The binder covered a patch of an ABC transporter ATPase where loops and helices brought aromatic and aliphatic side chains together with arginine and lysine. A 64-residue minibinder, it met this surface mainly through its second and fourth helices. All structures and binding outcomes described here were computed, and none was measured.

Target sequence: MSFSPQSKVWIYQSNRAFTNDEVTAIQQKLDDFASAWKAHGHQLKAKAEILHNFFIVFTVDEAAAGVTGCSIDASVRIIKEIEQTYNVDLFDRFNIAYKIDDKVIVTNKEDFETLVNIKTVTPETIVFNNLVQTRQEFEDKWETPFEQSWHSKVFAHLL

Starting binder: QDDSRPLLSPDKTNGLMRVVFAEAEGDLEDARKVFMRYYEKYRNHPDPEARRALEEFYRFLFGN

Predicted structure:
């Protein structure tokens, strides 16, 4: 199933890594949700993916049916159900994810600031722009160098 | 333009972050100045979700 570049995307970041067993269980729950996800009685062309053991990424191709407030509320309900089941915070927008040696690490603002200051995080370090809105932006700009991200505007004084 | 655009987003905090960081040119002080224009304009917004988003982003920009 292909998704147009204009497909809507939104991303939830976990405050901890999911275990491999949790990823398997959660991915099945997300697949079941997406297969039944409707707006105004019409099946949405949608998928939800767990990536890097930290992120849940929703994609909806609105060419046939667009999301509504009620359909968005349904996606929030499944995310809250996952939070309760696995005792995680998936609305953790202010912890910062970055890559070292192809491994994803999530840390708090204070610790990330330290990593920038001591140059463990550099301008070229890959960070995650969870503010992307389209599938094209997600494919092109979700994983992005620190210096090209909104994060650099918060921490640029340390570069 | 429609000054409420970032607060029409289903995730209002992300909406605010997008517009503030798009307008801010270079550093944290500029991002804070841009944010405060939205904060002052919308601090009495009727939607409590909008007010919570402003408070949440305020804590991020000005807190620790």
């Amino acid at each position: 199933m292909s998704f147009s570049p204009q497909s809507k995307v939104w991303i939830y970041q976990s405050n901890r890594a999911f275990t491999n067993d949790e990823v398997t269980a959660i991915q099945q729950k997300l697949d079941d949700f997406a297969s039944a996800w409707k707006a105004h009685g019409h099946q949405l062309k949608a998928k939800a993916e767990i990536l890097h053991n930290f992120f849940i990424v929703f994609t909806v191709d609105e060419a046939a049916a667009g999301v509504t407030g009620c359909s968005i509320d349904a996606s929030v309900r499944i995310i809250k159900e996952i939070e309760q089941t696995y005792n995680v915070d998936l609305f953790d927008r202010f912890n910062i994810a970055y890559k070292i040696d192809d491994k994803v690490i999530v840390t708090n603002k204070e610790d990330f600031e330290t990593l920038v200051n001591i140059k463990t995080v550099t301008p070229e370090t890959i960070v995650f722009n969870n503010l992307v809105q389209t599938r094209q932006e997600f494919e092109d700009k979700w994983e992005t160098p620190f210096e090209q991200s909104w994060h650099s505007k918060v921490f640029a004084h340390l570069l | 333009q429609d000054d409420s655009r970032p607060l029409l987003s289903p995730d209002k905090t992300n909406g605010l972050m997008r517009v503030v960081f798009a307008e801010a040119e270079g550093d944290l002080e500029d991002a804070r100045k841009v944010f405060m224009r939205y904060y002052e304009k919308y601090r009495n917004h009727p939607d409590p979700e909008a007010r919570r988003a402003l408070e949440e982003f305020y804590r991020f920009l000005f807190g620790n």

## Design 1: M17F, R18N, F21L, E25Q

Together, M17F, R18N, F21L and E25Q were predicted to weaken binding greatly relative to the start. On binder helix 2, M17 had rested against target F94, L131 and W150, R18 had hydrogen-bonded to the target L131 backbone, and F21 had met target W150, K153 and V154. Binder loop residue E25 only grazed target K153. The variant could not be placed reliably, and no single change could be blamed.

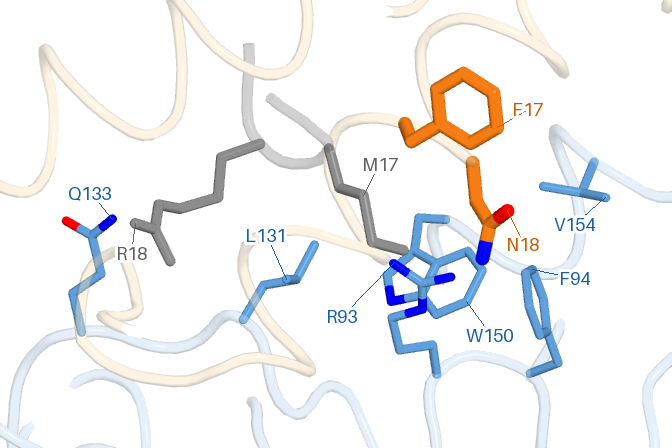
M17F and R18N near target F94, L131, Q133 and W150, with old side chains gray, new ones orange and target residues blue. Each close-up shows one of several predicted models, with close polar atoms joined by dashes; the description keeps to bonds found in a majority of the models.

## Design 2: M17R, A24L

With M17R and A24L, predicted affinity fell far below that of the start. Binder loop residue A24 had hydrogen-bonded through its backbone to target K153. No dependable complex emerged, but placing a charge against the hydrophobic target residues around binder position 17 was a plausible cost.

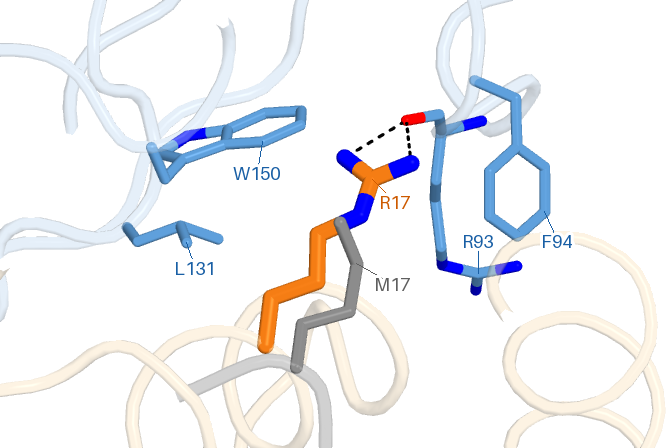
M17R beside target R93, F94, L131 and W150.

## Design 3: T13Y, F57E

The pair T13Y and F57E was computed to be strongly unfavorable, so the start was retained. Binder T13, on helix 2, had leaned on target R93, while F57, on helix 4, brushed target F94. Tyrosine's bulk or glutamate's charge may have interfered, though the new arrangement was too uncertain to tell.

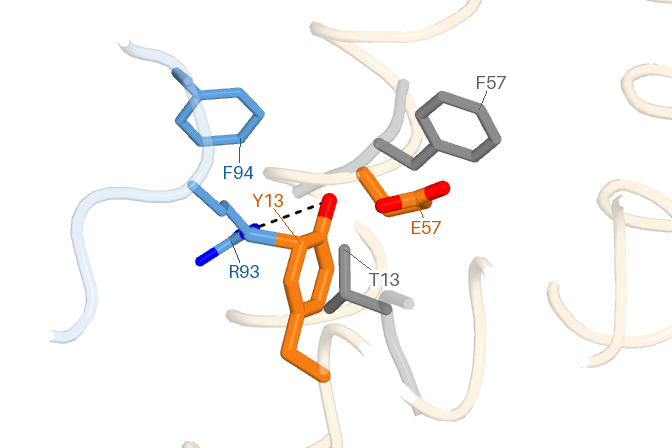
T13Y and F57E with target R93 and F94.

## Design 4: N14L

N14L was predicted to strengthen binding and gave the best design so far. On helix 2, asparagine had hydrogen-bonded to target R93 and touched target L131, whereas leucine packed against both. Binder E56 also lost its salt bridge to target R93 and its contact with target F94. Nonpolar packing, which arginine's long hydrocarbon stem can support, apparently outweighed these losses.

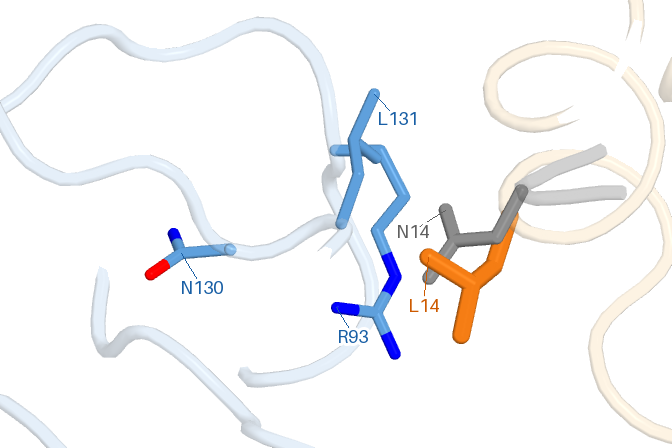
N14L beside target R93, N130 and L131.

## Design 5: P10K, T13I

Adding P10K and T13I to the N14L design was expected to hurt badly. Binder loop residue P10 had sat against target I72, and T13 against target R93 and F94. The variant had no trustworthy placement. Losing proline's rigidity or threonine's hydroxyl could have mattered, and neither change was kept.

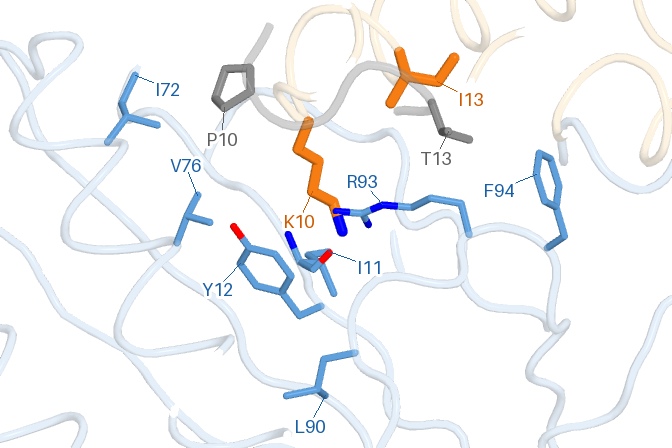
P10K and T13I, overlaid on the earlier design's pose, near target I72, V76, R93 and F94.

## Design 6: R18Q

R18Q left predicted affinity about level with the best design so far and was not adopted. Glutamine preserved the hydrogen bond to the target L131 backbone and the packing against target L131 and Q133, but lost the bond to the target V132 backbone. That bond and arginine's charge therefore seemed dispensable.

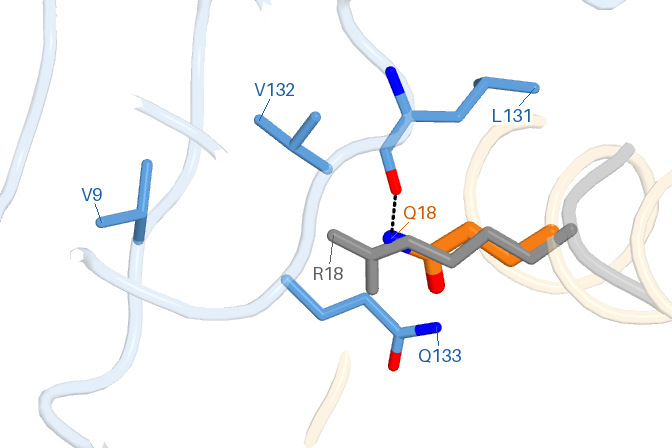
R18Q with target V9, L131, V132 and Q133.

## Design 7: F21V, E56Y

Combining F21V with E56Y sharply lowered predicted affinity compared with the N14L design. Binder F21 had covered target W150 and V154, while E56, on helix 4, scarcely reached target F94. Valine may have been too small to replace the ring, but the binder's position was unresolved and tyrosine could also have contributed.

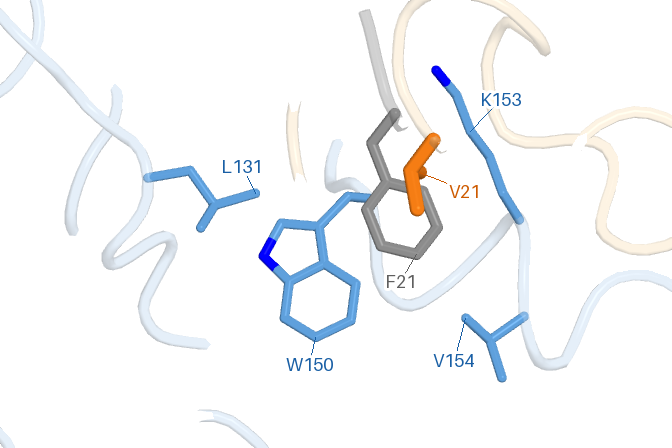
F21V, overlaid on the earlier design's pose, near target L131, W150, K153 and V154.

## Design 8: L14E

L14E was computed to be unfavorable, and leucine stayed. Glutamate formed a salt bridge with target R93 but gave up contact with target L131, as did binder R18. Pairing charges apparently did not repay the lost hydrophobic packing, consistent with leucine's advantage over asparagine.

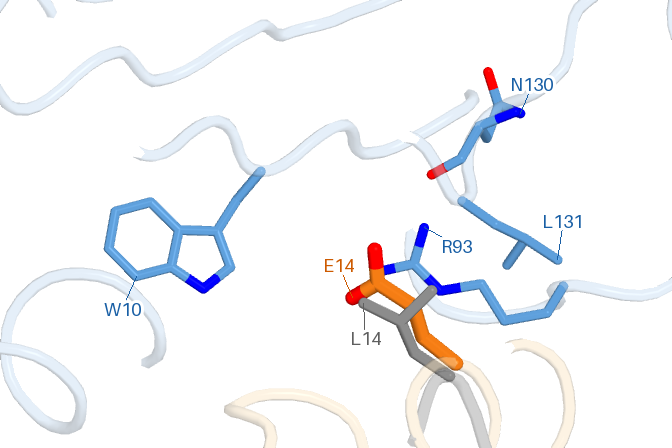
L14E beside target W10, R93, N130 and L131.

## Design 9: M17I

M17I was predicted to weaken binding and was set aside. Isoleucine touched target F94, L131 and W150 just as methionine had, although binder R18 lost its packing against target L131 and binder D11 gained packing against target R93. Shape probably mattered here, since flexible methionine can settle into spaces that a branched side chain fits poorly.

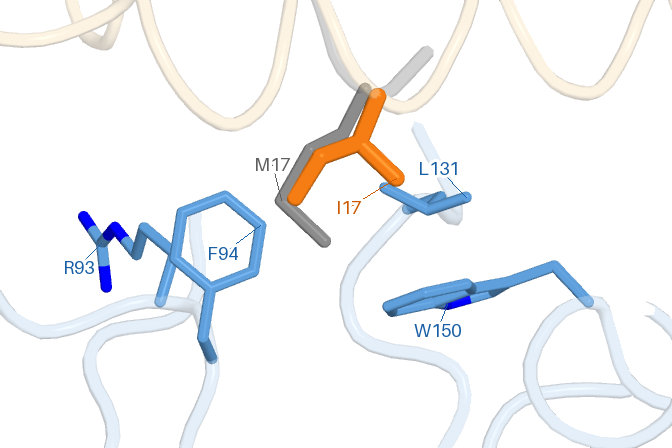
M17I among target R93, F94, L131 and W150.

## Design 10: M17S, E56A

M17S with E56A was expected to hurt greatly, leaving the N14L design in place. No reliable complex was obtained. Small, polar serine probably could not fill methionine's place against target F94, L131 and W150, though the alanine's effect was not separated.

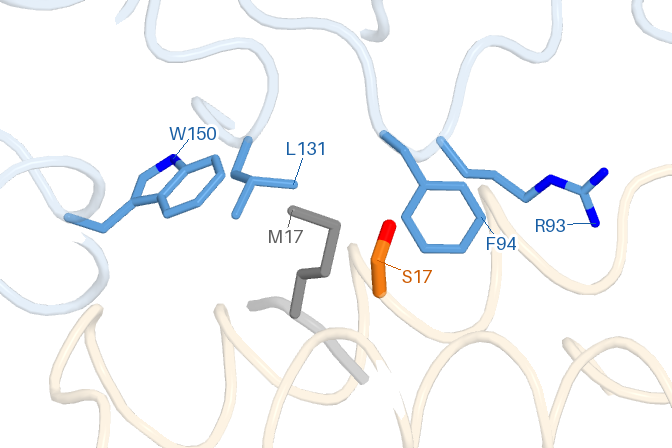
M17S near target R93, F94, L131 and W150.

## Design 11: L14Q, F21V

After L14Q and F21V, predicted affinity fell steeply from the best design so far. Glutamine retained contact with target R93 but not L131. Valine touched target L131 and W150, but contact with target V154 and the backbone hydrogen bond to target K153 were gone. Both changes removed hydrophobic surface, so either could have been costly.

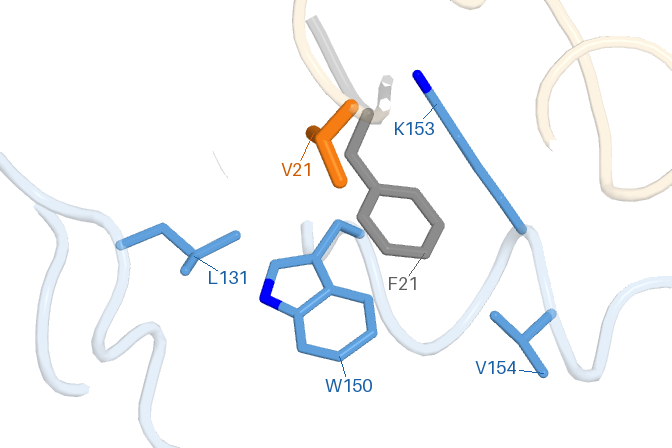
F21V with target L131, W150, K153 and V154.

## Design 12: K33A, Y58R

K33A and Y58R were computed to be favorable together and joined N14L in the best design so far. Neither position, on binder helices 3 and 4 respectively, made lasting contact with the target before or after. The contacts did not explain the gain.

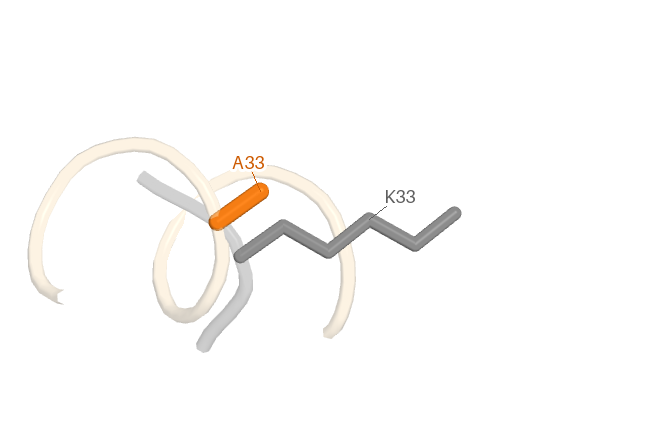
K33A, with no target residue close enough to be drawn.

## Design 13: P10H, L14I

P10H and L14I were predicted to weaken binding severely and were discarded. Histidine kept proline's contact with target I72 and hydrogen-bonded to target D73, while isoleucine still met target R93 and L131. Binder E56 regained its salt bridge to target R93. However, binder R18 lost bonds to the target V9 and V132 backbones, and binder F21 lost contact with target L131, suggesting that helix 2 sat less snugly.

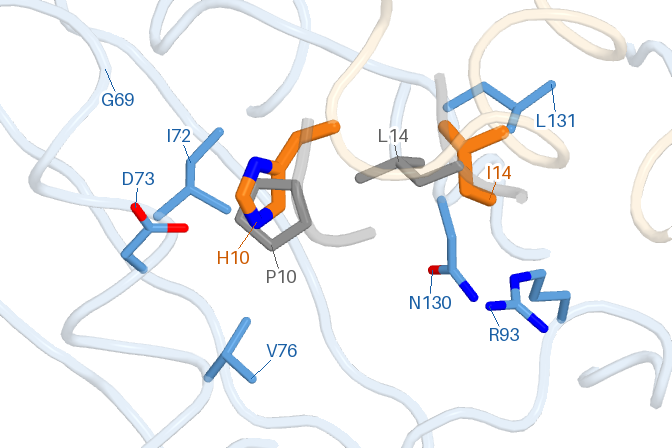
P10H and L14I near target I72, D73, R93 and L131.

## Design 14: S9L, L14Q, E56W, F60I

The combination of S9L, L14Q, E56W and F60I was computed to be highly unfavorable against the best design so far. Binder F60, on helix 4, had nestled among target F94, K109, W150, V154 and F155, whereas binder S9 and E56 had little contact. Replacing F60 or L14 was thus the likelier cost, although the variant's placement remained uncertain.

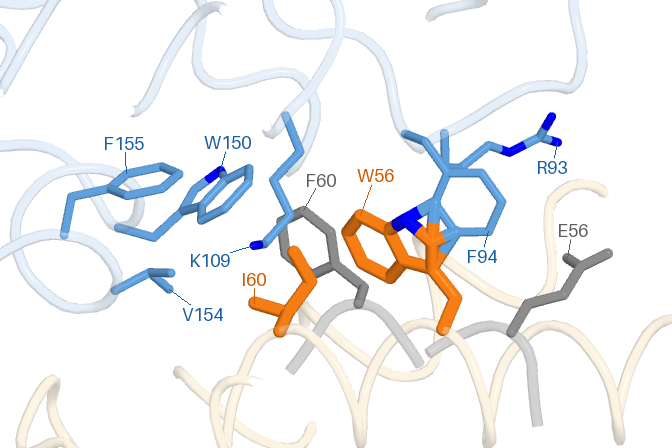
F60I and E56W with target R93, F94, K109, W150, V154 and F155.

## Design 15: L8R, S9E, R18Q, Y42F

With L8R, S9E, R18Q and Y42F, predicted affinity rose, and all four were carried forward. Only binder position 18 steadily touched the target, where glutamine kept the bond to the target L131 backbone but lost those to target V9 and V132. R18Q alone had been neutral earlier, so the changes in helix 1, the following loop and helix 3 may have acted indirectly. The contacts offered no explanation.

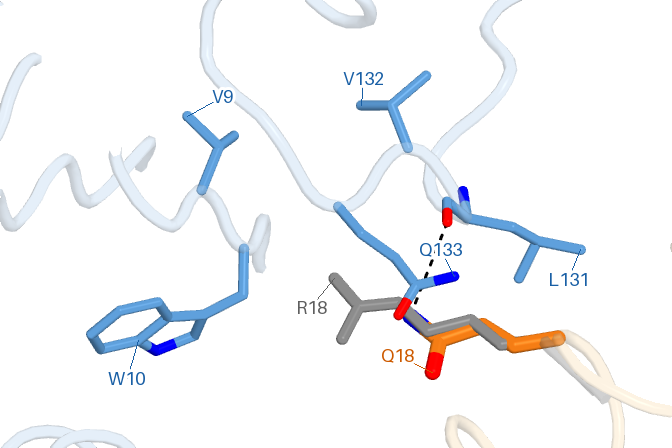
R18Q beside target V9, W10, L131, V132 and Q133.

## Design 16: F57W

F57W was expected to hurt substantially and was not retained. Phenylalanine had touched only target F94, while tryptophan also reached target R93, L131 and W150. The binder shifted, its T13 losing target R93 and F94 and its M17 losing target F94. The larger ring appeared to compete for surface that helix 2 already occupied.

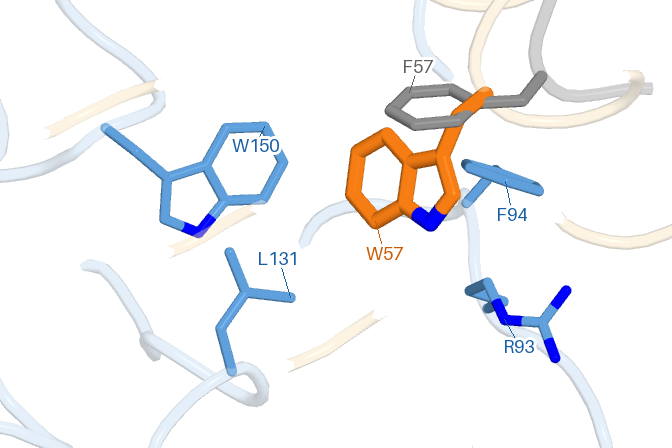
F57W among target R93, F94, L131 and W150.

## Design 17: E9S, T13D, L14I, E55K

E9S, T13D, L14I and E55K brought a large fall in predicted affinity from the best design so far. Binder positions 9 and 55 had no persistent target contact, and isoleucine kept leucine's partners. Aspartate lost threonine's contact with target F94, and binder F60 lost target F155. A charge beside an aromatic ring or altered branching at position 14 could have been responsible.

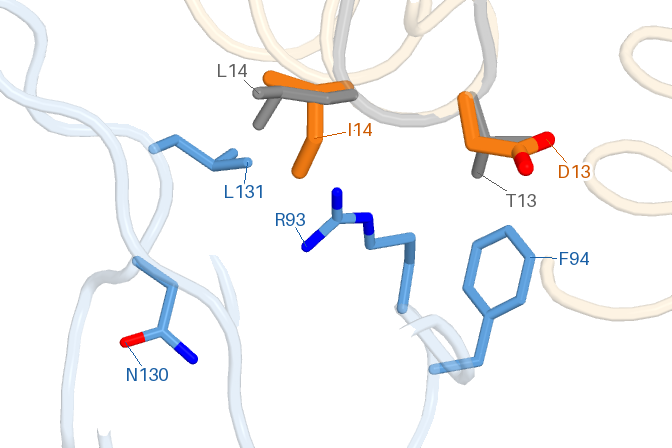
L14I and T13D near target R93, F94, N130 and L131.

## Design 18: E9S, R58Y

The reversions E9S and R58Y left predicted binding essentially unchanged, so the best design so far stood. Neither position engaged the target steadily. Binder F60 again lost target F155, while binder P10 gained target V76 and M17 gained target R93. The result hinted that K33A had mattered more than Y58R, though it was never tested alone.

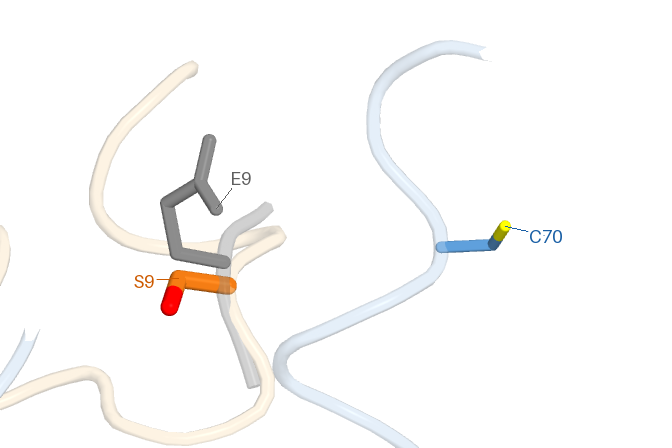
E9S with target C70.

## Design 19: Q18L

Q18L was predicted to weaken binding greatly and was rejected. Leucine still lay against target L131 and Q133, but its side chain could not hydrogen-bond to the target L131 backbone. Binder L14, F21 and F60 also lost packing against target L131, K153 and F155, respectively. The bond that both arginine and glutamine supplied probably helped to seat helix 2.

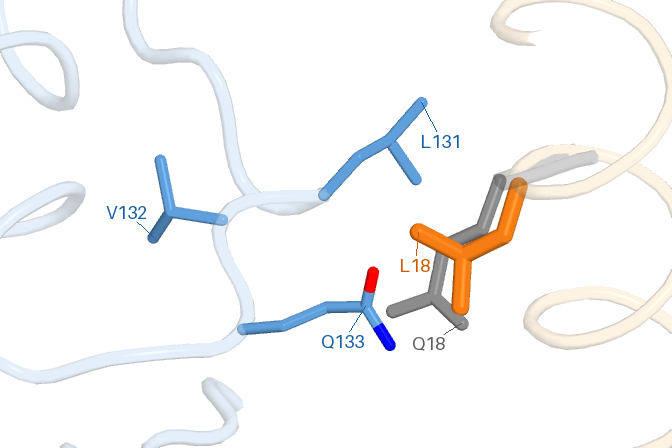
Q18L beside target L131, V132 and Q133.

## What the predictions favored

Design 15 was the best overall, with predicted binding far stronger than that of the start. It carried L8R, S9E, N14L, R18Q, K33A, Y42F and Y58R.

Final binder: QDDSRPLREPDKTLGLMQVVFAEAEGDLEDARAVFMRYYEKFRNHPDPEARRALEEFRRFLFGN

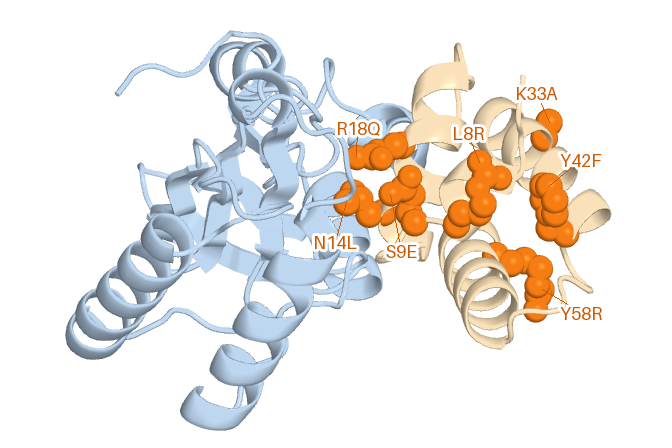
The whole final complex, with the target pale blue, the binder pale orange and side chains that differ from the start as orange spheres.

The predictions favored a closely fitted hydrophobic face on binder helix 2, with leucine at 14 against target R93 and L131 and flexible methionine at 17 against target F94, L131 and W150. Beside them, position 18 called for glutamine or arginine to donate a hydrogen bond to the target L131 backbone. On helix 4, phenylalanine at 57 suited the space beside target F94 better than tryptophan did.

Evidence from combined changes also supported keeping the aromatic rings of binder F21 and F60 over target W150 and V154, compact T13 beside target R93 and F94, and P10 against target I72. The backbones of binder F21, A24 and L28 hydrogen-bonded to target K153 in both the starting and final complexes.

The predictions argued against polar replacements in the hydrophobic face, isoleucine at 17 and possibly 14, smaller side chains at 21 or 60, extra bulk at 57, and loss of the donor at 18. A new salt bridge or a wider reach was not expected to help when it displaced existing packing.